The starting design is an antibody Fv modelled against UPF0102 protein A2W76_03080, from unclassified Gammaproteobacteria. Residues are numbered sequentially along each chain, not by an antibody convention.

Starting design: VH: EVQLVQSGAEVKKPGESLKISCRGSGYSSGFFYNGWVRQMPGKGLEWMGIINLFTSTARYSPSFQGQVTISADKSINTAYLQWSSLKASDTAMYYCARESFPFKGSDERKYYWGQGTLVTVSS VL: DIQMTQSPSSLSASVGDRVTITCRASQSVNIFLNWYQQKPGKTPKLLIYATETLQSGVPSRFSGSGSGTDFTLTISSLQPEDFATYYCQQDRRSQPGSFGQGTKVEIK

Target: MSNTPGNSYERGQWAEFLALDYLKNNGLELLEHNYLGPGGEIDLIMLDNNVIVFIEVRYRSNNNYAGAIESIDHRKCERIIKTSQRYLQNHRWTSRNICRFDVMTVSGSIDKPGIGWIKNAFQA

The two are predicted to dock like this:
């Protein structure tokens, strides 16, 4: 089948699915995928009980997910925060929710991926 | 266009086994989850279970746990619903349904339904 | 498991009428409530997901509202093609996607 990832764009998209599936198995529920706003795209927006979680998914070819969190730059965080505010404005039900920003790291090979979940990786 | 194509109608006797299929075609995005829904004659929709097509792990509604087997063959983009021993009460229309997970830059979340497979179990 | 109860089970209405269908969950499903339309002999069609978000291509006369346990589907001005059976469905977390029993909308 042609849905096996082969290049960096396909690997990034595959990483997003792995992160989504991992988070679903941990009880989170998908609100939006690839949400576009004024700061750019948010990879995943999910609900963790009453907390709205804005998620950046990072793919690395090695298993150093600590380096992945250290490499997310301040400007990227600001852009995610900007787009998250648009999401909250567009969805009235969210007025009673708190939110947080997480980073998911997907590392290693396609056959043996490593998954890391950094809750509250940055704050608004 | 993405389409879910189910196997054809089946006429069976009680006690026989059966395996029906749902194959996805059209490849603008990957299918990662496949659900099965039963609709008995003149009745509403009943969720039966779901399978992750990538990991082949299935979860079942409590009413269907142990009653059916949900499986997949990712290499042909196909999910299966299987009975080891059919009962007359298994007579129903069976739908598969999938949520596509589009690649970056694709459209919104999409939900697709197969055309249904009518299963008739009678002596 | 989460039971979904729709009200009414059936209704009769005329073209142009405002139609309201309610759905109640036995426990909170947050905003994870979908609405489907099914015509006889046809596959179900998703109208609304996440309580109020219209699926692409669905006319704006359809709207959804609610949260937690109480949800409403509204058709602001019923059209001839809207005579069908409507189902709510919850898709909360690890709970299976149980459906309401359906509401049949018929020509008066």
């Amino acid at each position: 089948m042609s849905n096996t990832p082969g290049n960096s764009y396909e690997r990034g998209q595959w990483a997003e699915f792995l992160a989504l599936d991992y988070l679903k198995n941990n009880g989170l529920e998908l609100l939006e995928h690839n949400y576009l706003g004024p700061g750019g795209e948010i990879d995943l927006i999910m609900l963790d009980n009453n907390v709205i979680v804005f998620i950046e998914v990072r793919y690395r070819s090695n298993n150093n997910y600590a380096g992945a969190i250290e490499s997310i730059d301040h400007r990227k965080c600001e852009r995610i925060i900007k787009t998250s505010q648009r999401y909250l404005q567009n969805h009235r039900w969210t007025s009673r929710n708190i939110c947080r920003f997480d980073v998911m790291t997907v590392s290693g090979s396609i056959d043996k991926p490593g998954i890391g979940w950094i809750k509250n990786a940055f704050q608004a | 266009e993405v389409q879910l194509v189910q196997s054809g109608a089946e006429v069976k006797k009680p006690g026989e086994s059966l395996k029906i299929s749902c194959r996805g075609s059209g490849y603008s995005s990957g299918f990662f989850y496949n659900g099965w829904v039963r609709q008995m004659p003149g009745k509403g929709l009943e969720w039966m279970g779901i399978i992750n097509l990538f990991t082949s792990t299935a979860r079942y509604s409590p009413s269907f746990q142990g009653q059916v087997t949900i499986s997949a063959d990712k290499s042909i983009n196909t999910a299966y619903l299987q009975w080891s021993s059919l009962k007359a009460s298994d007579t129903a229309m069976y739908y598969c349904a999938r949520e596509s997970f589009p690649f970056k830059g694709s459209d919104e979340r999409k939900y697709y339904w197969g055309q249904g497979t009518l299963v008739t179990v009678s002596s | 498991d989460i039971q979904m109860t729709q009200s009414p089970s059936s209704l009769s209405a005329s073209v142009g009428d405002r139609v309201t269908i309610t759905c109640r969950a036995s426990q909170s499903v947050n905003i994870f409530l979908n609405w489907y339309q099914q015509k006889p002999g046809k596959t179900p069609k998703l109208l609304i997901y996440a309580t109020e978000t219209l699926q692409s291509g669905v006319p704006s006369r359809f709207s959804g509202s609610g949260s937690g346990t109480d949800f409403t589907l509204t058709i602001s001005s019923l059209q001839p093609e809207d005579f069908a059976t409507y189902y709510c469905q919850q898709d909360r977390r690890s709970q299976p996607g149980s459906f309401g029993q359906g509401t049949k909308v018929e020509i008066k």

VH gathers aromatic side chains around the target's helical Phe17, while VH Tyr33 and Asn52 hydrogen-bond to target Asp21. VL covers the target strand bearing Glu29 and Leu31, with VL Phe32 against both and VL Arg92 in a salt bridge to the glutamate. All structures and effects described here come from computation rather than experiment.

## Trial 1: VH F32H, VL D91R

These two substitutions leave predicted binding essentially unchanged. In CDR-H1, the more polar His32 only grazes target Phe17, against which phenylalanine packed. VL residue 91 stays at the fringe of target Glu29, so reversing its charge creates no salt bridge. Neither substitution is kept.

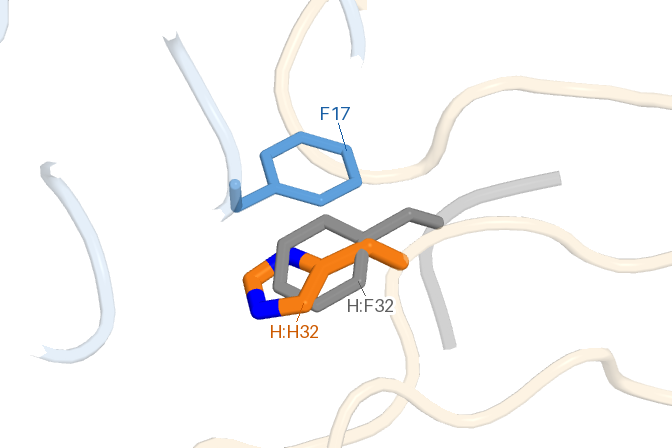
VH F32H beside target Phe17, with the old side chain gray, the new one orange and the target blue. These views use one predicted model apiece and draw its polar contacts as dashes; the text goes by what most predictions agree on, which may be fewer bonds.

## Trial 2: VH F32H, D107G

Pairing F32H with D107G also has a neutral predicted effect. VH Asp107 has no steady partner, whereas glycine at this CDR-H3 position forms a backbone-to-backbone hydrogen bond with target Asn34. The extra bond brings no clear net benefit, and the starting design stays.

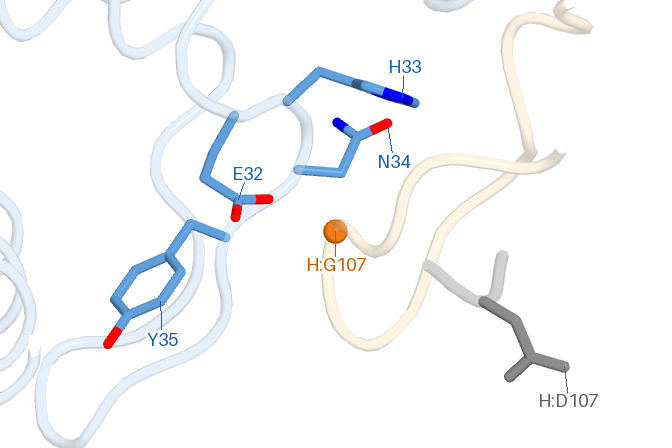
VH D107G near target Glu32, His33, Asn34 and Tyr35, with the old binder laid onto the new pose.

## Trial 3: VH F103A, VL F32H

Predicted binding is far weaker with this pair, and no reliable bound structure emerges. Alanine removes the VH ring lying against target Gln13, while histidine puts a more polar VL ring where phenylalanine met target Leu31 and Leu47. Lost packing at either site could be responsible.

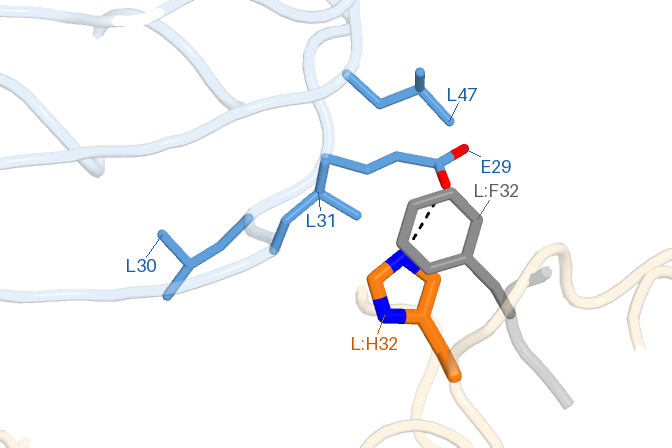
VL F32H with target Glu29, Leu30, Leu31 and Leu47.

## Trial 4: VH Y27I, F54L; VL N30S, R93I

This set is predicted to destabilize the complex. In CDR-H2, Leu54 keeps target Phe17 and Leu18 and reaches Ile110, but loses Trp14. VL Ile93 rests against target Lys24 and Glu29 without arginine's backbone hydrogen bond to the latter. These losses are plausible causes, since the other two positions make little or no contact.

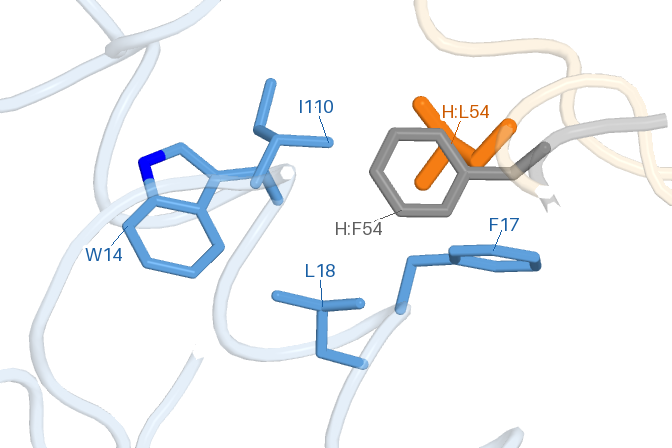
VH F54L among target Trp14, Phe17, Leu18 and Ile110.

## Trial 5: VH F32W, P102N, K104I; VL I31S

The predicted effect is strongly negative, and the binder cannot be placed with confidence. K104I removes a positive charge beside target Glu41, and I31S removes a hydrophobic group from target Leu31 and Trp93. The bulkier VH Trp32 and more flexible VH Asn102 may also contribute.

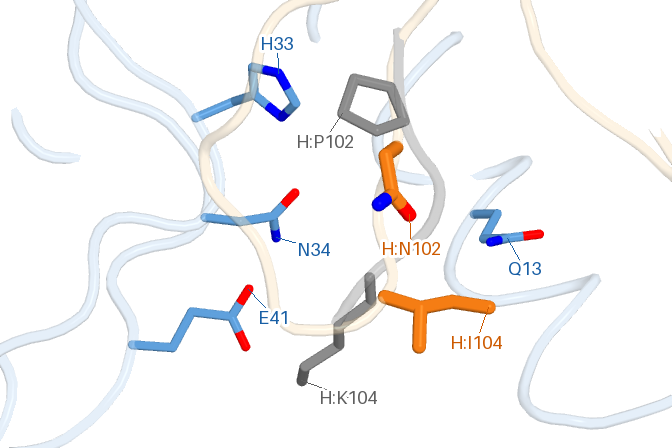
VH K104I and P102N with target Gln13, His33, Asn34 and Glu41.

## Trial 6: VL I31V, T53N

Together these substitutions make predicted binding stronger. The shorter Val31 in CDR-L1 gives up target Leu31 but holds Trp93. In CDR-L2, where Thr53 had no steady contact, the Asn53 amide hydrogen-bonds to target His91, and VL Glu52 settles against the same histidine. This new hold on a target loop probably helps, although neither substitution is tested alone. Both are carried forward in the best design so far.

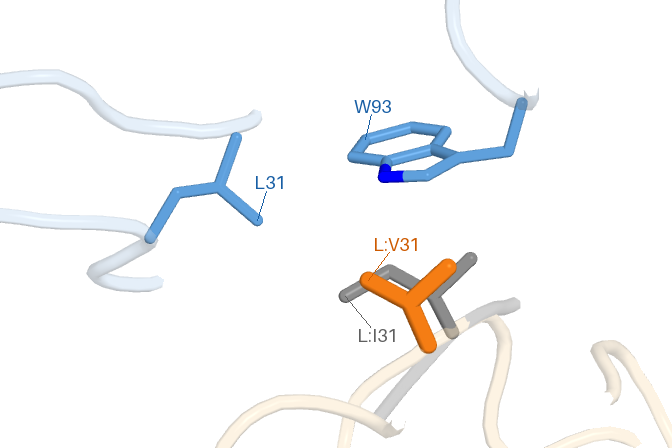
VL I31V beside target Leu31 and Trp93.

## Trial 7: VH S29T, F54G, F103W; VL E52R

Against the updated design, predicted binding is much weaker, with no dependable model of the complex. Glycine strips away the VH ring that covers target Trp14, Phe17, Leu18 and Ile110, a likely cost. VH Trp103 may also crowd target Tyr9 and Gln13, and VL Arg52 reverses the charge next to target His91.

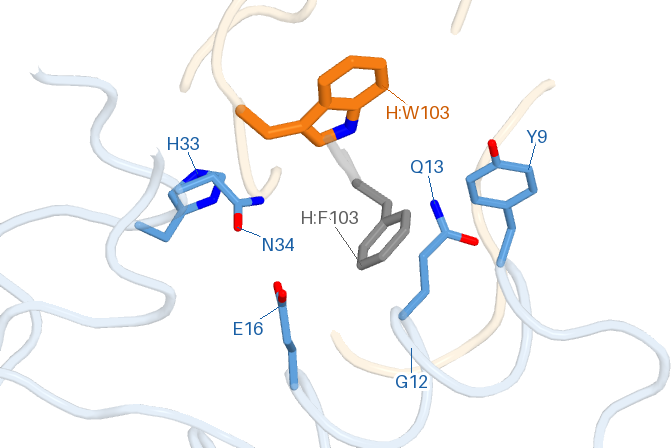
VH F103W, laid onto the earlier design's pose, near target Tyr9, Gln13, Glu16 and His33.

## Trial 8: VH T55Y, F101Y; VL F32Y, Y49N

These changes are predicted to destabilize the complex severely, leaving its geometry uncertain. VH Phe101 lies against target Leu20, Leu30 and His33, and VL Phe32 also meets leucines, so added hydroxyls may be hard to bury. Y49N removes a framework ring that both touches and hydrogen-bonds to target Glu32.

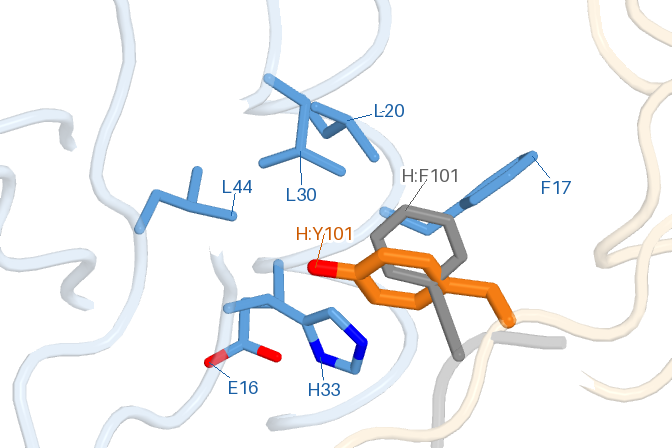
VH F101Y among target Phe17, Leu20, Leu30 and His33.

## Trial 9: VH F103E, VL F32V

This pair has a large negative predicted effect. VH Glu103 loses target Gln13 but gains hydrogen bonds to Tyr9 and, through backbone, Asn34. VL Val32 retains target Glu29 but no longer reaches Leu31 or Leu47. The new polar contacts apparently cannot repay the lost hydrophobic cover, though the added charge may carry its own cost.

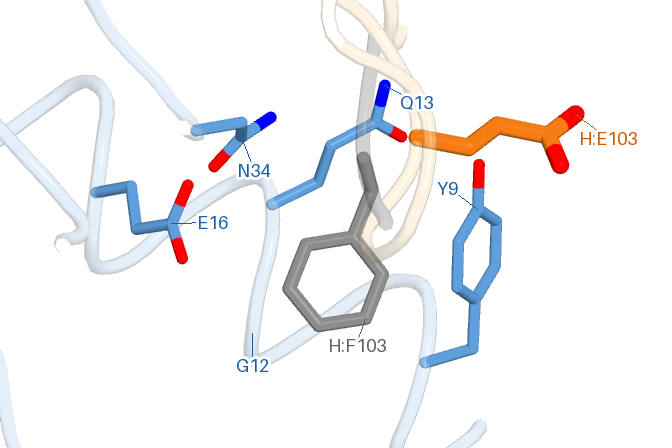
VH F103E with target Tyr9, Gln13, Glu16 and Asn34.

## Trial 10: VH R59K, F103W; VL F32P, Y49N

Predicted binding is far weaker, and no trustworthy arrangement is found. VL loses the rings that meet target Leu31, Leu47 and Glu32, and proline may distort CDR-L1. VH Arg59 only brushes target Asn25, so it is a less likely cause, while the effect of VH Trp103 cannot be separated from the rest.

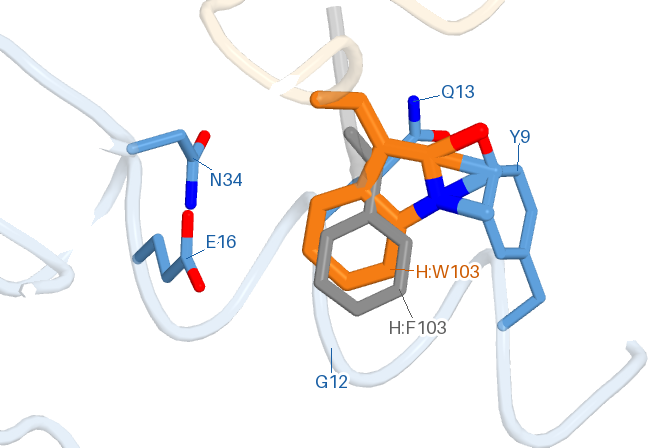
VH F103W beside target Tyr9, Gln13, Glu16 and Asn34.

## Trial 11: VH F31W, VL E52D

The predicted stability of the complex hardly changes. In CDR-H1, Trp31 lies against target Gln13, Trp14 and Phe17 just as phenylalanine does. VL Asp52 keeps contact with target His91 and adds a hydrogen bond. Both conservative substitutions appear tolerated, but neither is adopted.

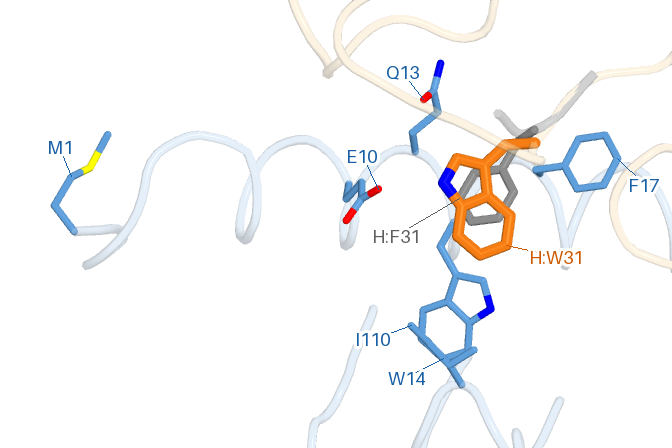
VH F31W near target Gln13, Trp14 and Phe17.

## Trial 12: VH S28H, F54I, G105L; VL R93H

This combination sharply weakens predicted binding and yields no reliable structure. VH Gly105 makes a backbone hydrogen bond with target Glu41, an approach that a leucine side chain could obstruct. The branched VH Ile54 may also cover the target patch around Trp14 less well than a flat ring.

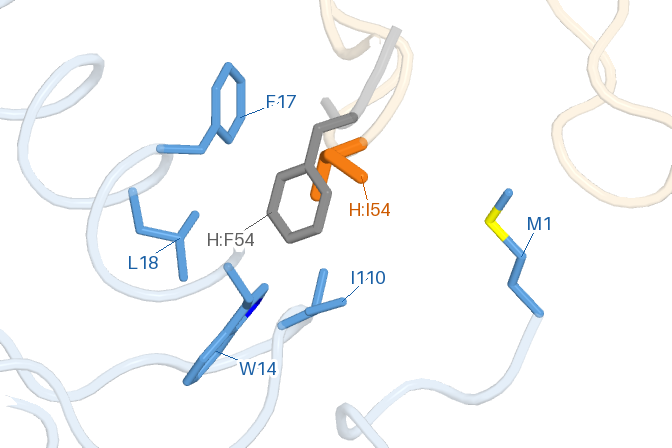
VH F54I among target Trp14, Phe17, Leu18 and Ile110.

## Trial 13: VH S28N, F32H, P102G, F103L

These four substitutions are predicted to stabilize the complex. In CDR-H3, Gly102 gives up proline's contact with target His33 but keeps the backbone hydrogen bond to Asn34. VH Leu103 releases target Gln13 and stays against Tyr9. In CDR-H1, residues 28 and 32 contribute little contact before or after.

The contacts alone do not explain the gain; perhaps a more flexible, less bulky CDR-H3 sits with less strain. All four pass into the best design so far.

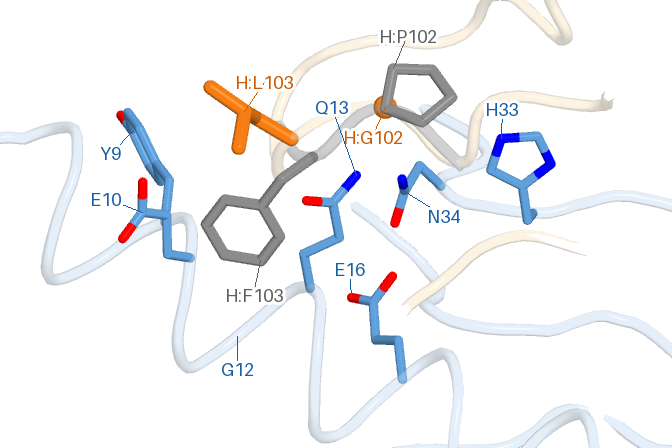
VH F103L and P102G with target Tyr9, Gln13, His33 and Asn34.

## Trial 14: VL A50D, R93H

The predicted effect of this pair is strongly negative. VL Asp50 brings a charge close to target Leu30 and Leu31, which may be costly. VL His93 preserves the backbone hydrogen bond to target Glu29 but largely gives up the complementary charge. Elsewhere, VH Phe101 loses its backbone hydrogen bond to target Gln13 and VL Tyr49 its packing against target Glu32, suggesting a wider shift.

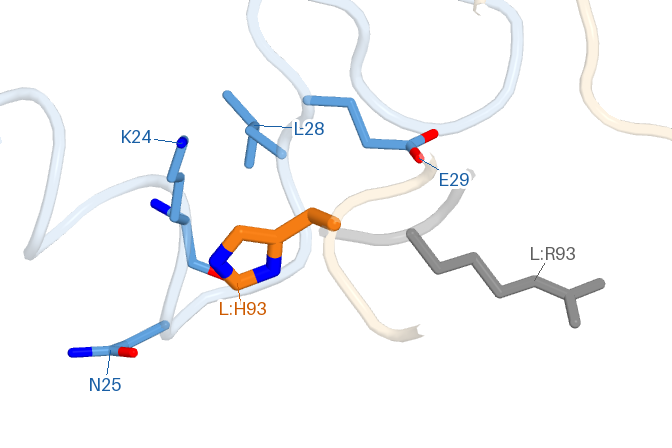
VL R93H near target Lys24, Asn25, Leu28 and Glu29.

## Trial 15: VH Y33F, K104R

Predicted binding becomes far weaker. VH Phe33 still meets target Phe17 but, lacking a hydroxyl, loses the hydrogen bond to Asp21. VH Arg104 exchanges lysine's salt bridge with target Asp43 for bridges to Glu16 and Glu41, and the VH Gly102 backbone bond moves from target Asn34 to Gln13. The missing hydroxyl, the rearranged loop contacts or both could account for the result.

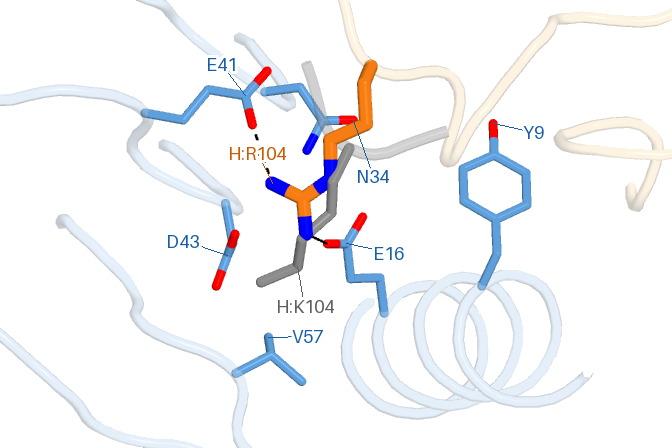
VH K104R with target Glu16, Asn34, Glu41 and Asp43.

## Trial 16: VL E52L, R92K

These substitutions are predicted to destabilize the complex. VL Leu52 only skims target His91, against which glutamate packed. VL Lys92 touches target Glu29 without forming arginine's salt bridge, suggesting that reach and geometry matter as well as charge. Contacts with target Tyr9, Glu32 and Asn34 are also lost elsewhere, and the pair is not kept.

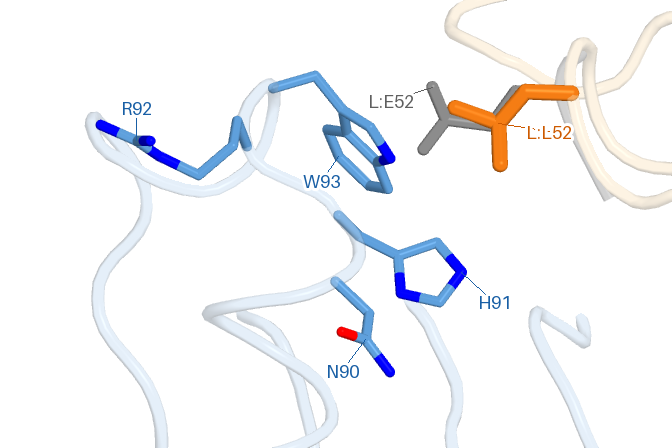
VL E52L beside target Asn90, His91, Arg92 and Trp93.

## The resulting design

The best design overall comes from trial 13 and combines VH S28N, F32H, P102G and F103L with VL I31V and T53N. Its predicted binding is far stronger than that of the starting design, and its interface is modelled with confidence.

Final design: VH: EVQLVQSGAEVKKPGESLKISCRGSGYNSGFHYNGWVRQMPGKGLEWMGIINLFTSTARYSPSFQGQVTISADKSINTAYLQWSSLKASDTAMYYCARESFGLKGSDERKYYWGQGTLVTVSS VL: DIQMTQSPSSLSASVGDRVTITCRASQSVNVFLNWYQQKPGKTPKLLIYATENLQSGVPSRFSGSGSGTDFTLTISSLQPEDFATYYCQQDRRSQPGSFGQGTKVEIK

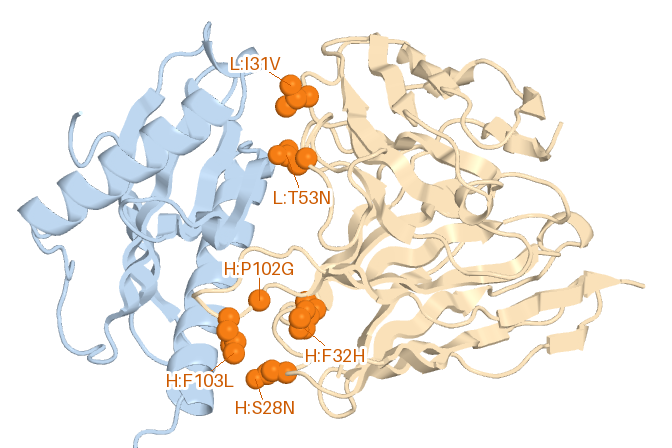
The final complex, with the target pale blue, the binder pale orange and the side chains that differ from the start as orange spheres.

The predictions favor aromatic cover of two hydrophobic areas. VH Phe31, Tyr33, Phe54 and Phe101 surround the target helix at Phe17, while VL Phe32 covers target Leu31 and Leu47. Around them, the favored designs keep specific polar pairs: VH Tyr33 and Asn52 with target Asp21, VH Lys104 with target Asp43, VL Arg92 with target Glu29, VL Tyr49 with target Glu32, and VL Asn53 with target His91. In CDR-H3, they favor glycines at 102 and 105 that allow backbone hydrogen bonds, with a moderately sized hydrophobic residue at 103 against target Tyr9.

The predictions argue against shrinking VH Phe54, making VL Phe32 smaller or more polar, placing charge beside the target's leucines, and making even conservative changes that break the polar pairs. Because every trial changes several residues, these preferences for individual positions remain inferences.